The surface this nanobody covered, on a DUF86 domain-containing protein from Alphaproteobacteria, was made of two helical stretches and the loop between them. It offered a tryptophan and several aliphatic side chains, bordered by arginines and acidic residues. All the structures here were computed, so every effect on binding is a prediction rather than a measurement.

Target sequence: MVRRSHRLRLLDMAAQMAAIEAAVAGRDADALRQDWLLRSAVERGVEVISEASRHLDPALTAAHPEVPWRRVADIGNWMRHAYEQVDPALILAVVTDHFPALAHAVSVMLAQTPED

Starting nanobody: QVQLVESGGGLVQAGGSLRLSCAASGRTSDLFNMGWFRQAQGKEREFVATISLIVNRIYYTNSVKGRFTISRDDATNTVYLQMNSLKPEDTAIYYCAANNNPNLSGVYSASNYVYWGQGTQVTVSS

Numbering runs sequentially along each chain, without an antibody scheme. At the start, the binder's CDR2 lay against the target's Ile75 and its Leu90 to His98 stretch, while CDR3 touched target Trp78, Ala89 and Leu90. In the binder's framework, Asp74 hydrogen-bonded to target Arg70 and formed a salt bridge with target Arg71, which also had the binder's like-charged Arg72 nearby. Each trial made substitutions in the working design, the best binder up to that point.

## Trial 1: CDR3

With Pro102→Leu + Asn103→Arg, the modelled interaction got weaker. Pro102 had rested on the target's Trp78, and Asn103 had only grazed target Asp87. The variant had no reliable placement on the target. Losing proline's rigidity or adding arginine's bulk could each have disturbed the loop.

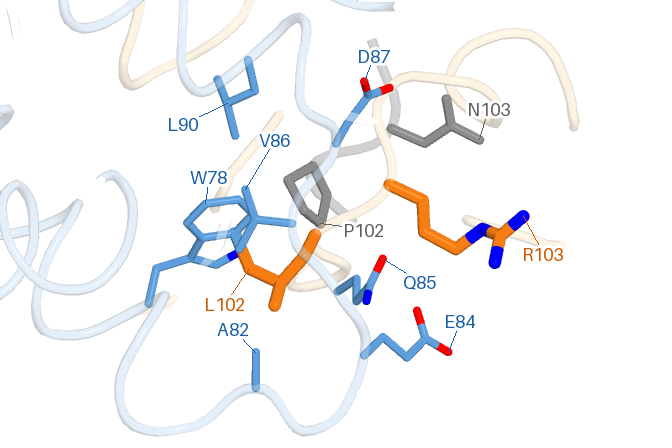
Pro102→Leu + Asn103→Arg near target Trp78 and Asp87, with old side chains in gray, new ones in orange and target residues in blue. Dashes in these pictures mark polar contacts in a single prediction; the text counts only contacts that most of the models share.

## Trial 2: CDR2

Val55→Lys weakened the modelled interaction. The valine had nestled among the target's Leu90, Ala93 and Val94, and with lysine no convincing complex emerged. A long, charged side chain was probably ill suited to that nonpolar patch.

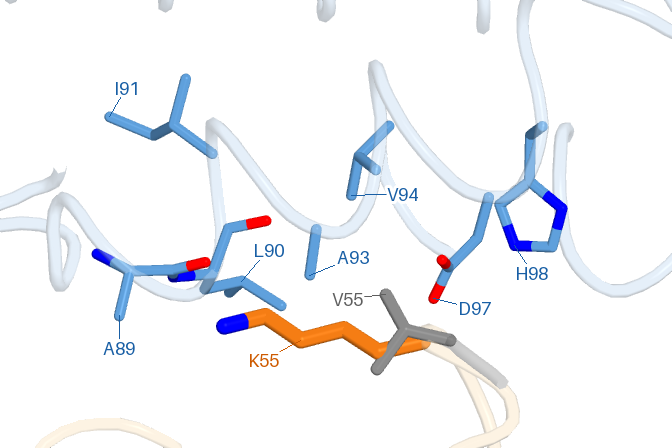
Val55→Lys, laid onto the earlier design's pose, near target Leu90, Ala93 and Val94.

## Trial 3: CDR2

Leu53→Ile + Arg57→Leu also gave a weaker modelled interaction, with an uncertain binding position. Leu53 had only brushed the target's Arg71, and Arg57 its Ala93 and Asp97. Such faint contacts did little to explain the loss.

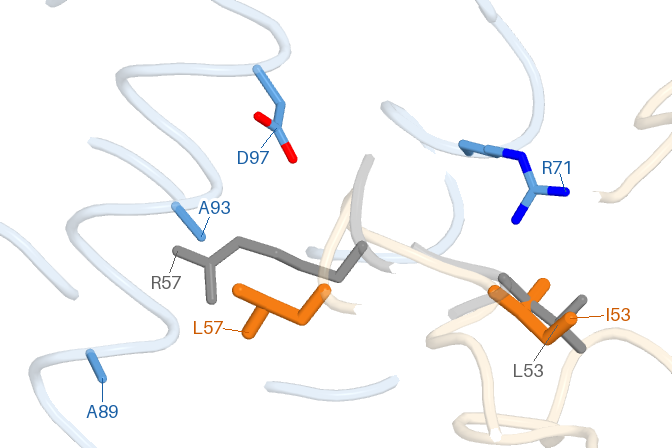
Leu53→Ile + Arg57→Leu near target Arg71, Ala93 and Asp97.

## Trial 4: CDR3

Leu104→Tyr left the modelled interaction about the same. Leucine had covered the target's Ala89 and Leu90, whereas tyrosine kept only Leu90. An aromatic ring evidently fitted, but this one brought no advantage, and Leu104 stayed.

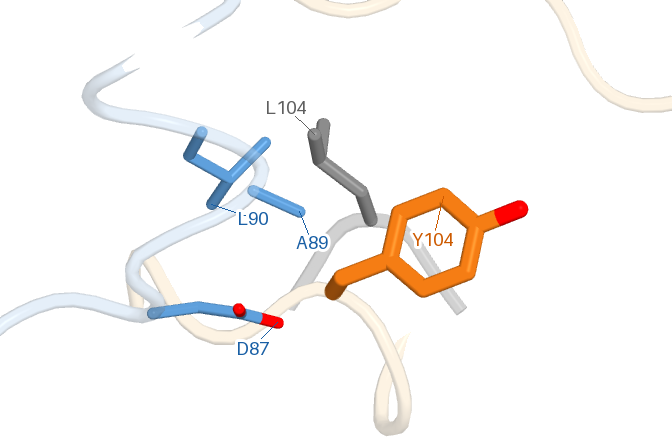
Leu104→Tyr beside target Asp87, Ala89 and Leu90.

## Trial 5: CDR2

After Leu53→Asp + Ile54→Pro, the modelled interaction was weaker and the binder's placement unclear. Ile54 had leaned on the target's Ile75 and made a backbone hydrogen bond to its His98. Proline restricts the backbone and has no amide hydrogen, which may have mattered, although the new charge at position 53 could share the blame.

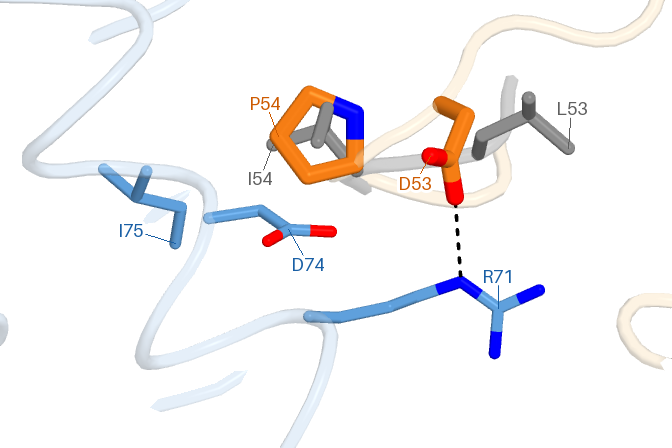
Leu53→Asp + Ile54→Pro near target Arg71, Asp74 and Ile75.

## Trial 6: CDR2 and CDR3

The pair Asn56→Asp + Pro102→Leu made the modelled interaction weaker, leaving no dependable pose. Asn56 had lain against the target's Asp97 and made a backbone hydrogen bond to it, so an aspartate there risked repulsion. Pro102, which had met target Trp78, was replaced too, so the cause remained ambiguous.

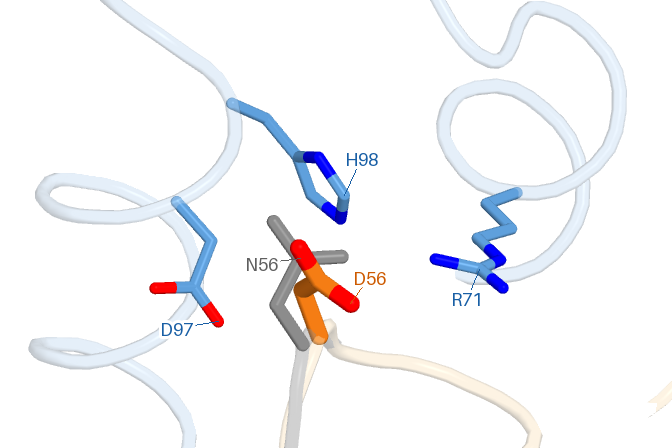
Asn56→Asp near target Asp97 and His98.

## Trial 7: CDR2

The substitution Val55→Met weakened the modelled interaction. No trustworthy pose replaced valine's fit against target Leu90, Ala93 and Val94. Since methionine is nonpolar, charge alone could not explain both results at this position. The site seemed to prefer a short, branched side chain.

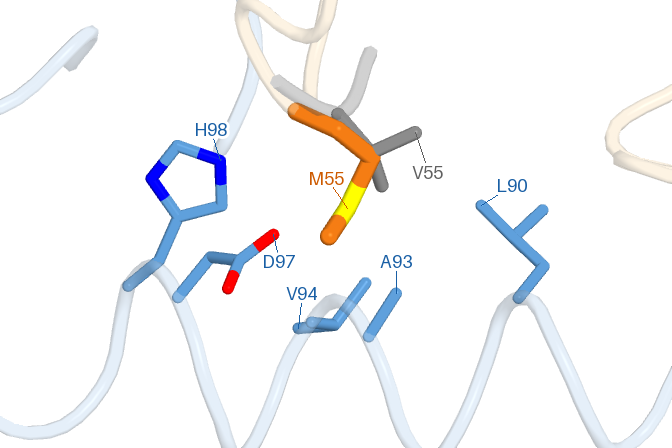
Val55→Met near target Leu90, Ala93 and Val94.

## Trial 8: CDR1

With Asp30→Phe, the modelled interaction was essentially unchanged. The aspartate had hardly reached the target's Asn77, while the ring lay against both Asn77 and His81. Extra contact at this polar edge apparently added little, and Asp30 was kept.

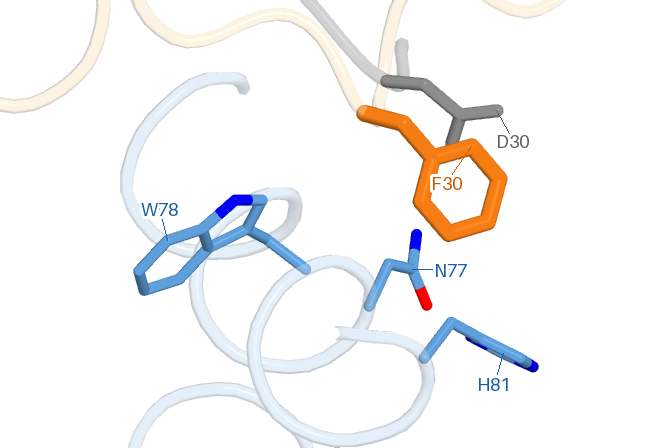
Asp30→Phe near target Asn77, Trp78 and His81.

## Trial 9: CDR2

Ile54→Tyr + Asn56→Asp produced a weaker modelled interaction and no settled complex. Both original residues had made backbone hydrogen bonds, to the target's His98 and Asp97 respectively. Asp56 had now appeared in two weaker variants, consistent with repulsion from Asp97, but neither isolated it, and tyrosine's own effect stayed unknown.

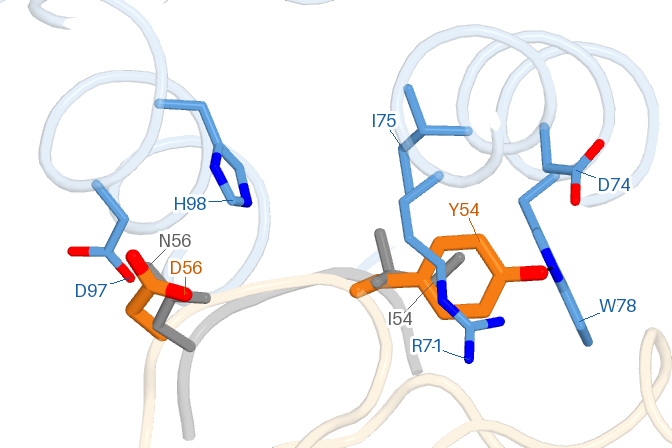
Ile54→Tyr + Asn56→Asp near target Ile75, Asp97 and His98.

## Trial 10: CDR3

Leu104→Phe made the modelled interaction much stronger, and this variant became the working design. Phenylalanine covered the target's Ala89 and Leu90, as leucine had. A broad ring without tyrosine's hydroxyl plausibly suited this nonpolar spot better.

Contacts also moved elsewhere. The binder's Leu31 gained a backbone hydrogen bond to target Arg71, its Leu53 settled against that arginine, and its Phe32 met target Asp74. Framework Asp74 lost its bonds to target Arg70 and Arg71, while framework Arg72 was no longer close to the like-charged Arg71. The benefit may therefore have involved a reseating of the whole binder.

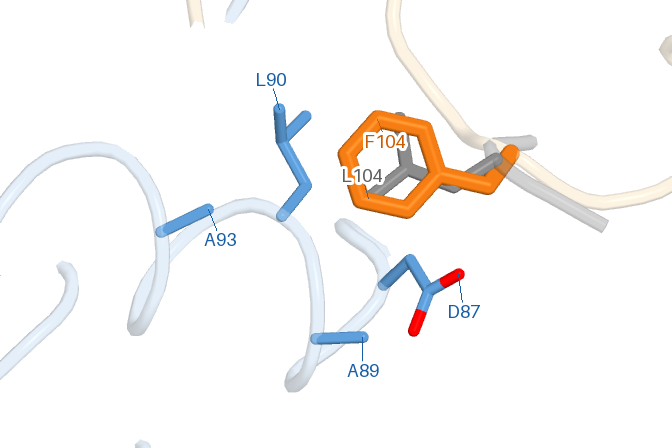
Leu104→Phe beside target Ala89, Leu90 and Ala93.

## Trial 11: CDR1

Under Leu31→Trp + Phe32→Leu, the modelled interaction got much weaker. Trp31 held no lasting contact, giving up Leu31's backbone hydrogen bond to target Arg71. Leu32 kept Phe32's contact with target Trp78 but traded target Asp74 for Leu90. The binder's Asn101 also lost its hydrogen bond to target Glu84, and framework Arg72 returned to Arg71's side, suggesting that the earlier reseating was partly undone.

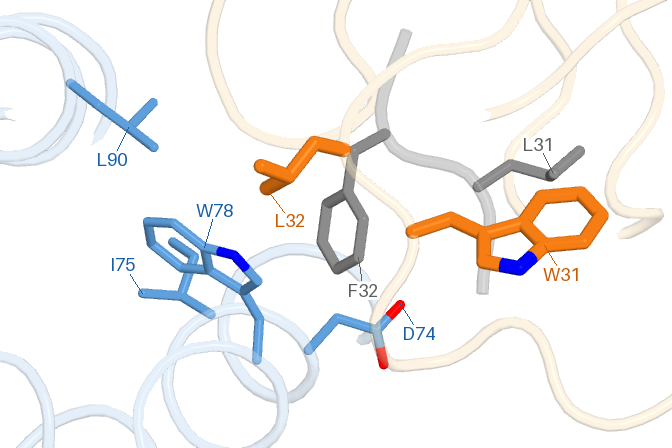
Leu31→Trp + Phe32→Leu near target Asp74, Trp78 and Leu90.

## Trial 12: CDR1 and CDR3

Leu31→Asp + Pro102→Asp sharply weakened the modelled interaction, and the pose became unreliable. In the working design, Pro102 sat against the target's Ile75, Trp78 and Leu90, where burying a carboxylate would probably be costly. Leu31's backbone bond to target Arg71 was also at stake, so neither substitution could be singled out.

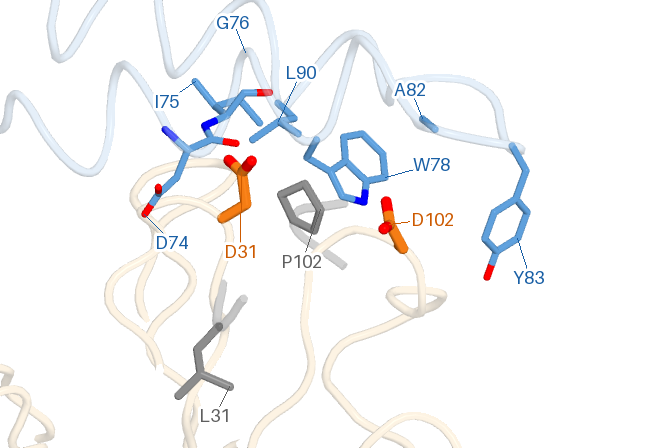
Leu31→Asp + Pro102→Asp, laid onto the earlier design's pose, near target Asp74, Ile75, Trp78 and Leu90.

## Trial 13: CDR3

A much weaker modelled interaction followed Asn101→Ile + Ser105→Lys, with no credible pose. Asn101 had hydrogen-bonded to the target's Glu84, which an isoleucine side chain cannot do. Ser105 had only skimmed target Asp87, but that did not clear the lysine of responsibility.

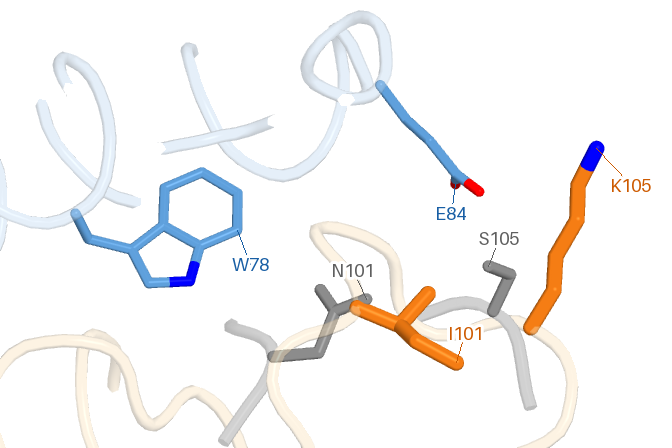
Asn101→Ile + Ser105→Lys, with target Trp78 and Glu84.

## Trial 14: CDR3

On its own, Ser105→Lys made the modelled interaction much weaker. Despite its opposite charge, lysine formed no stable contact with target Asp87 or any other target residue. The binder's Leu31 and Leu53 lost their backbone bonds to target Arg71, and framework Arg72 and Asp74 moved back beside that arginine. The damage seemed indirect, and the previous result could not simply be blamed on Ile101.

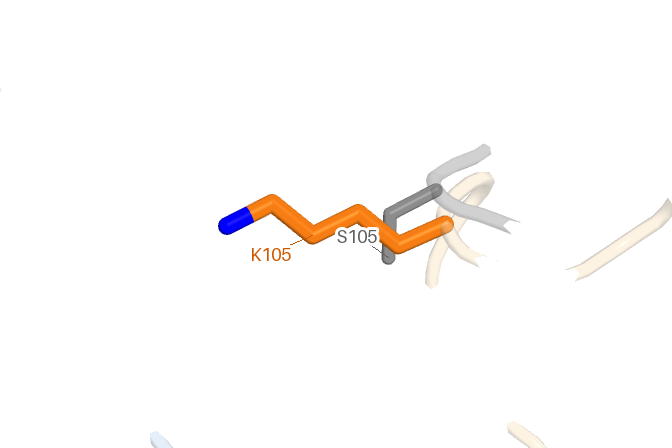
Ser105→Lys, with no target residue close enough to be drawn.

## Trial 15: CDR3

Asn103→Asp left the modelled interaction far weaker, without a well-defined complex. In the working design, Asn103 hydrogen-bonded to the target's Glu84 and to the backbone of Gln85 and Asp87. Aspartate has nearly the same shape, but it lacks the amide's hydrogen donors and would bring negative charge to an acidic loop, a likely reason for the loss.

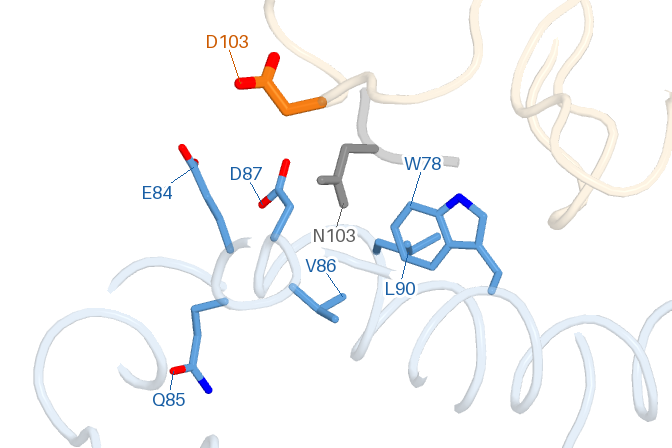
Asn103→Asp beside target Glu84, Gln85 and Asp87.

## Trial 16: CDR3

With Phe104→Arg, the modelled interaction weakened greatly. The ring had covered target Ala89 and Leu90, and the arginine variant found no secure placement. Even with target Asp87 nearby, this position appeared to need a nonpolar surface more than a positive charge.

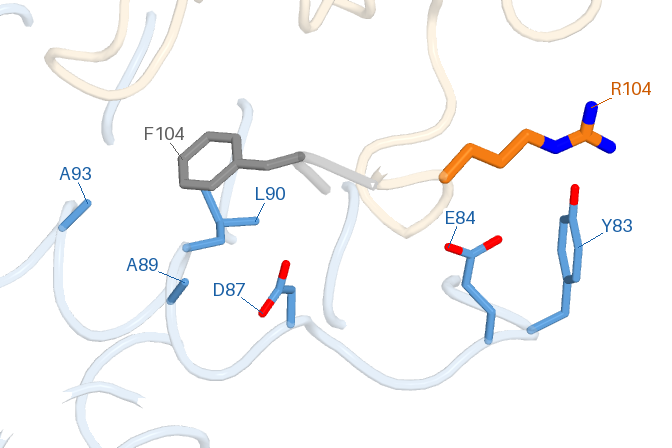
Phe104→Arg, laid onto the earlier design's pose, near target Asp87, Ala89 and Leu90.

## Trial 17: CDR2 and CDR3

Ile54→Phe + Ser105→Lys strengthened the modelled interaction, and both substitutions entered the working design. Ile54 had touched the target's Arg71, Ile75 and Leu90. Phenylalanine gave up Leu90 but spread across Pro68, Arg71, Val72, Ile75, Val94 and His98, keeping the backbone hydrogen bond to His98. Lys105, like the serine, only grazed target Asp87.

In CDR1, Thr28 gained a backbone bond to target Arg71 and Ser29 met target Arg70, although Asp30 came near the like-charged target Asp74 and Phe32 left target Trp78. Because Lys105 alone had been harmful, the gain probably came from Phe54 filling a largely nonpolar hollow between the helices, though Phe54 was never tried alone.

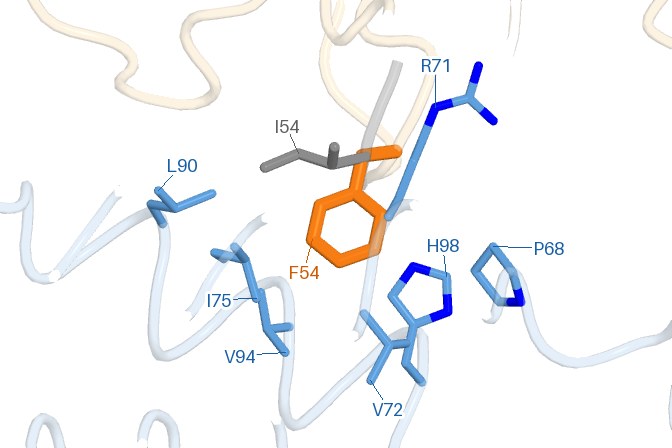
Ile54→Phe among target Pro68, Arg71, Val72, Ile75, Val94 and His98.

## The resulting design

The best design overall carried Ile54→Phe + Leu104→Phe + Ser105→Lys. Its modelled interaction was much stronger than the starting nanobody's, and its interface was predicted with confidence.

Final nanobody: QVQLVESGGGLVQAGGSLRLSCAASGRTSDLFNMGWFRQAQGKEREFVATISLFVNRIYYTNSVKGRFTISRDDATNTVYLQMNSLKPEDTAIYYCAANNNPNFKGVYSASNYVYWGQGTQVTVSS

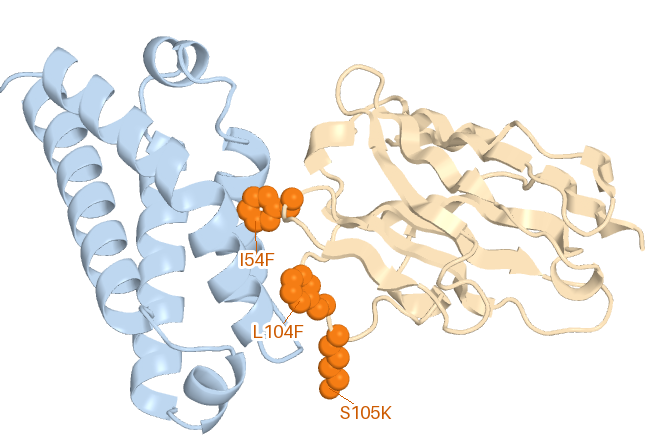
The final complex, with the target in pale blue, the binder in pale orange and the side chains that differ from the start as orange spheres.

## What this target wants

The predictions favored nonpolar side chains matched in shape to each site: phenylalanine at binder position 104 over target Ala89 and Leu90, and probably another at 54 between the helices. They favored a compact valine at 55 against target Ala93 and Val94. Pro102 on target Trp78 and Leu90 also looked worth keeping, although it was only ever replaced in pairs.

Around that core, the models favored neutral amides facing the target's acids: most clearly Asn103 at the Glu84 to Asp87 loop, and more tentatively Asn101 at Glu84 and Asn56 at Asp97. The stronger designs also held target Arg71 through CDR1 backbone hydrogen bonds, with the binder's Phe32 against target Asp74.

The predictions argued against long side chains at binder position 55, positive charge at 104 and negative charge facing the acidic loop. They gave no support to lysine at 105 in its own right, even though the final design carried it.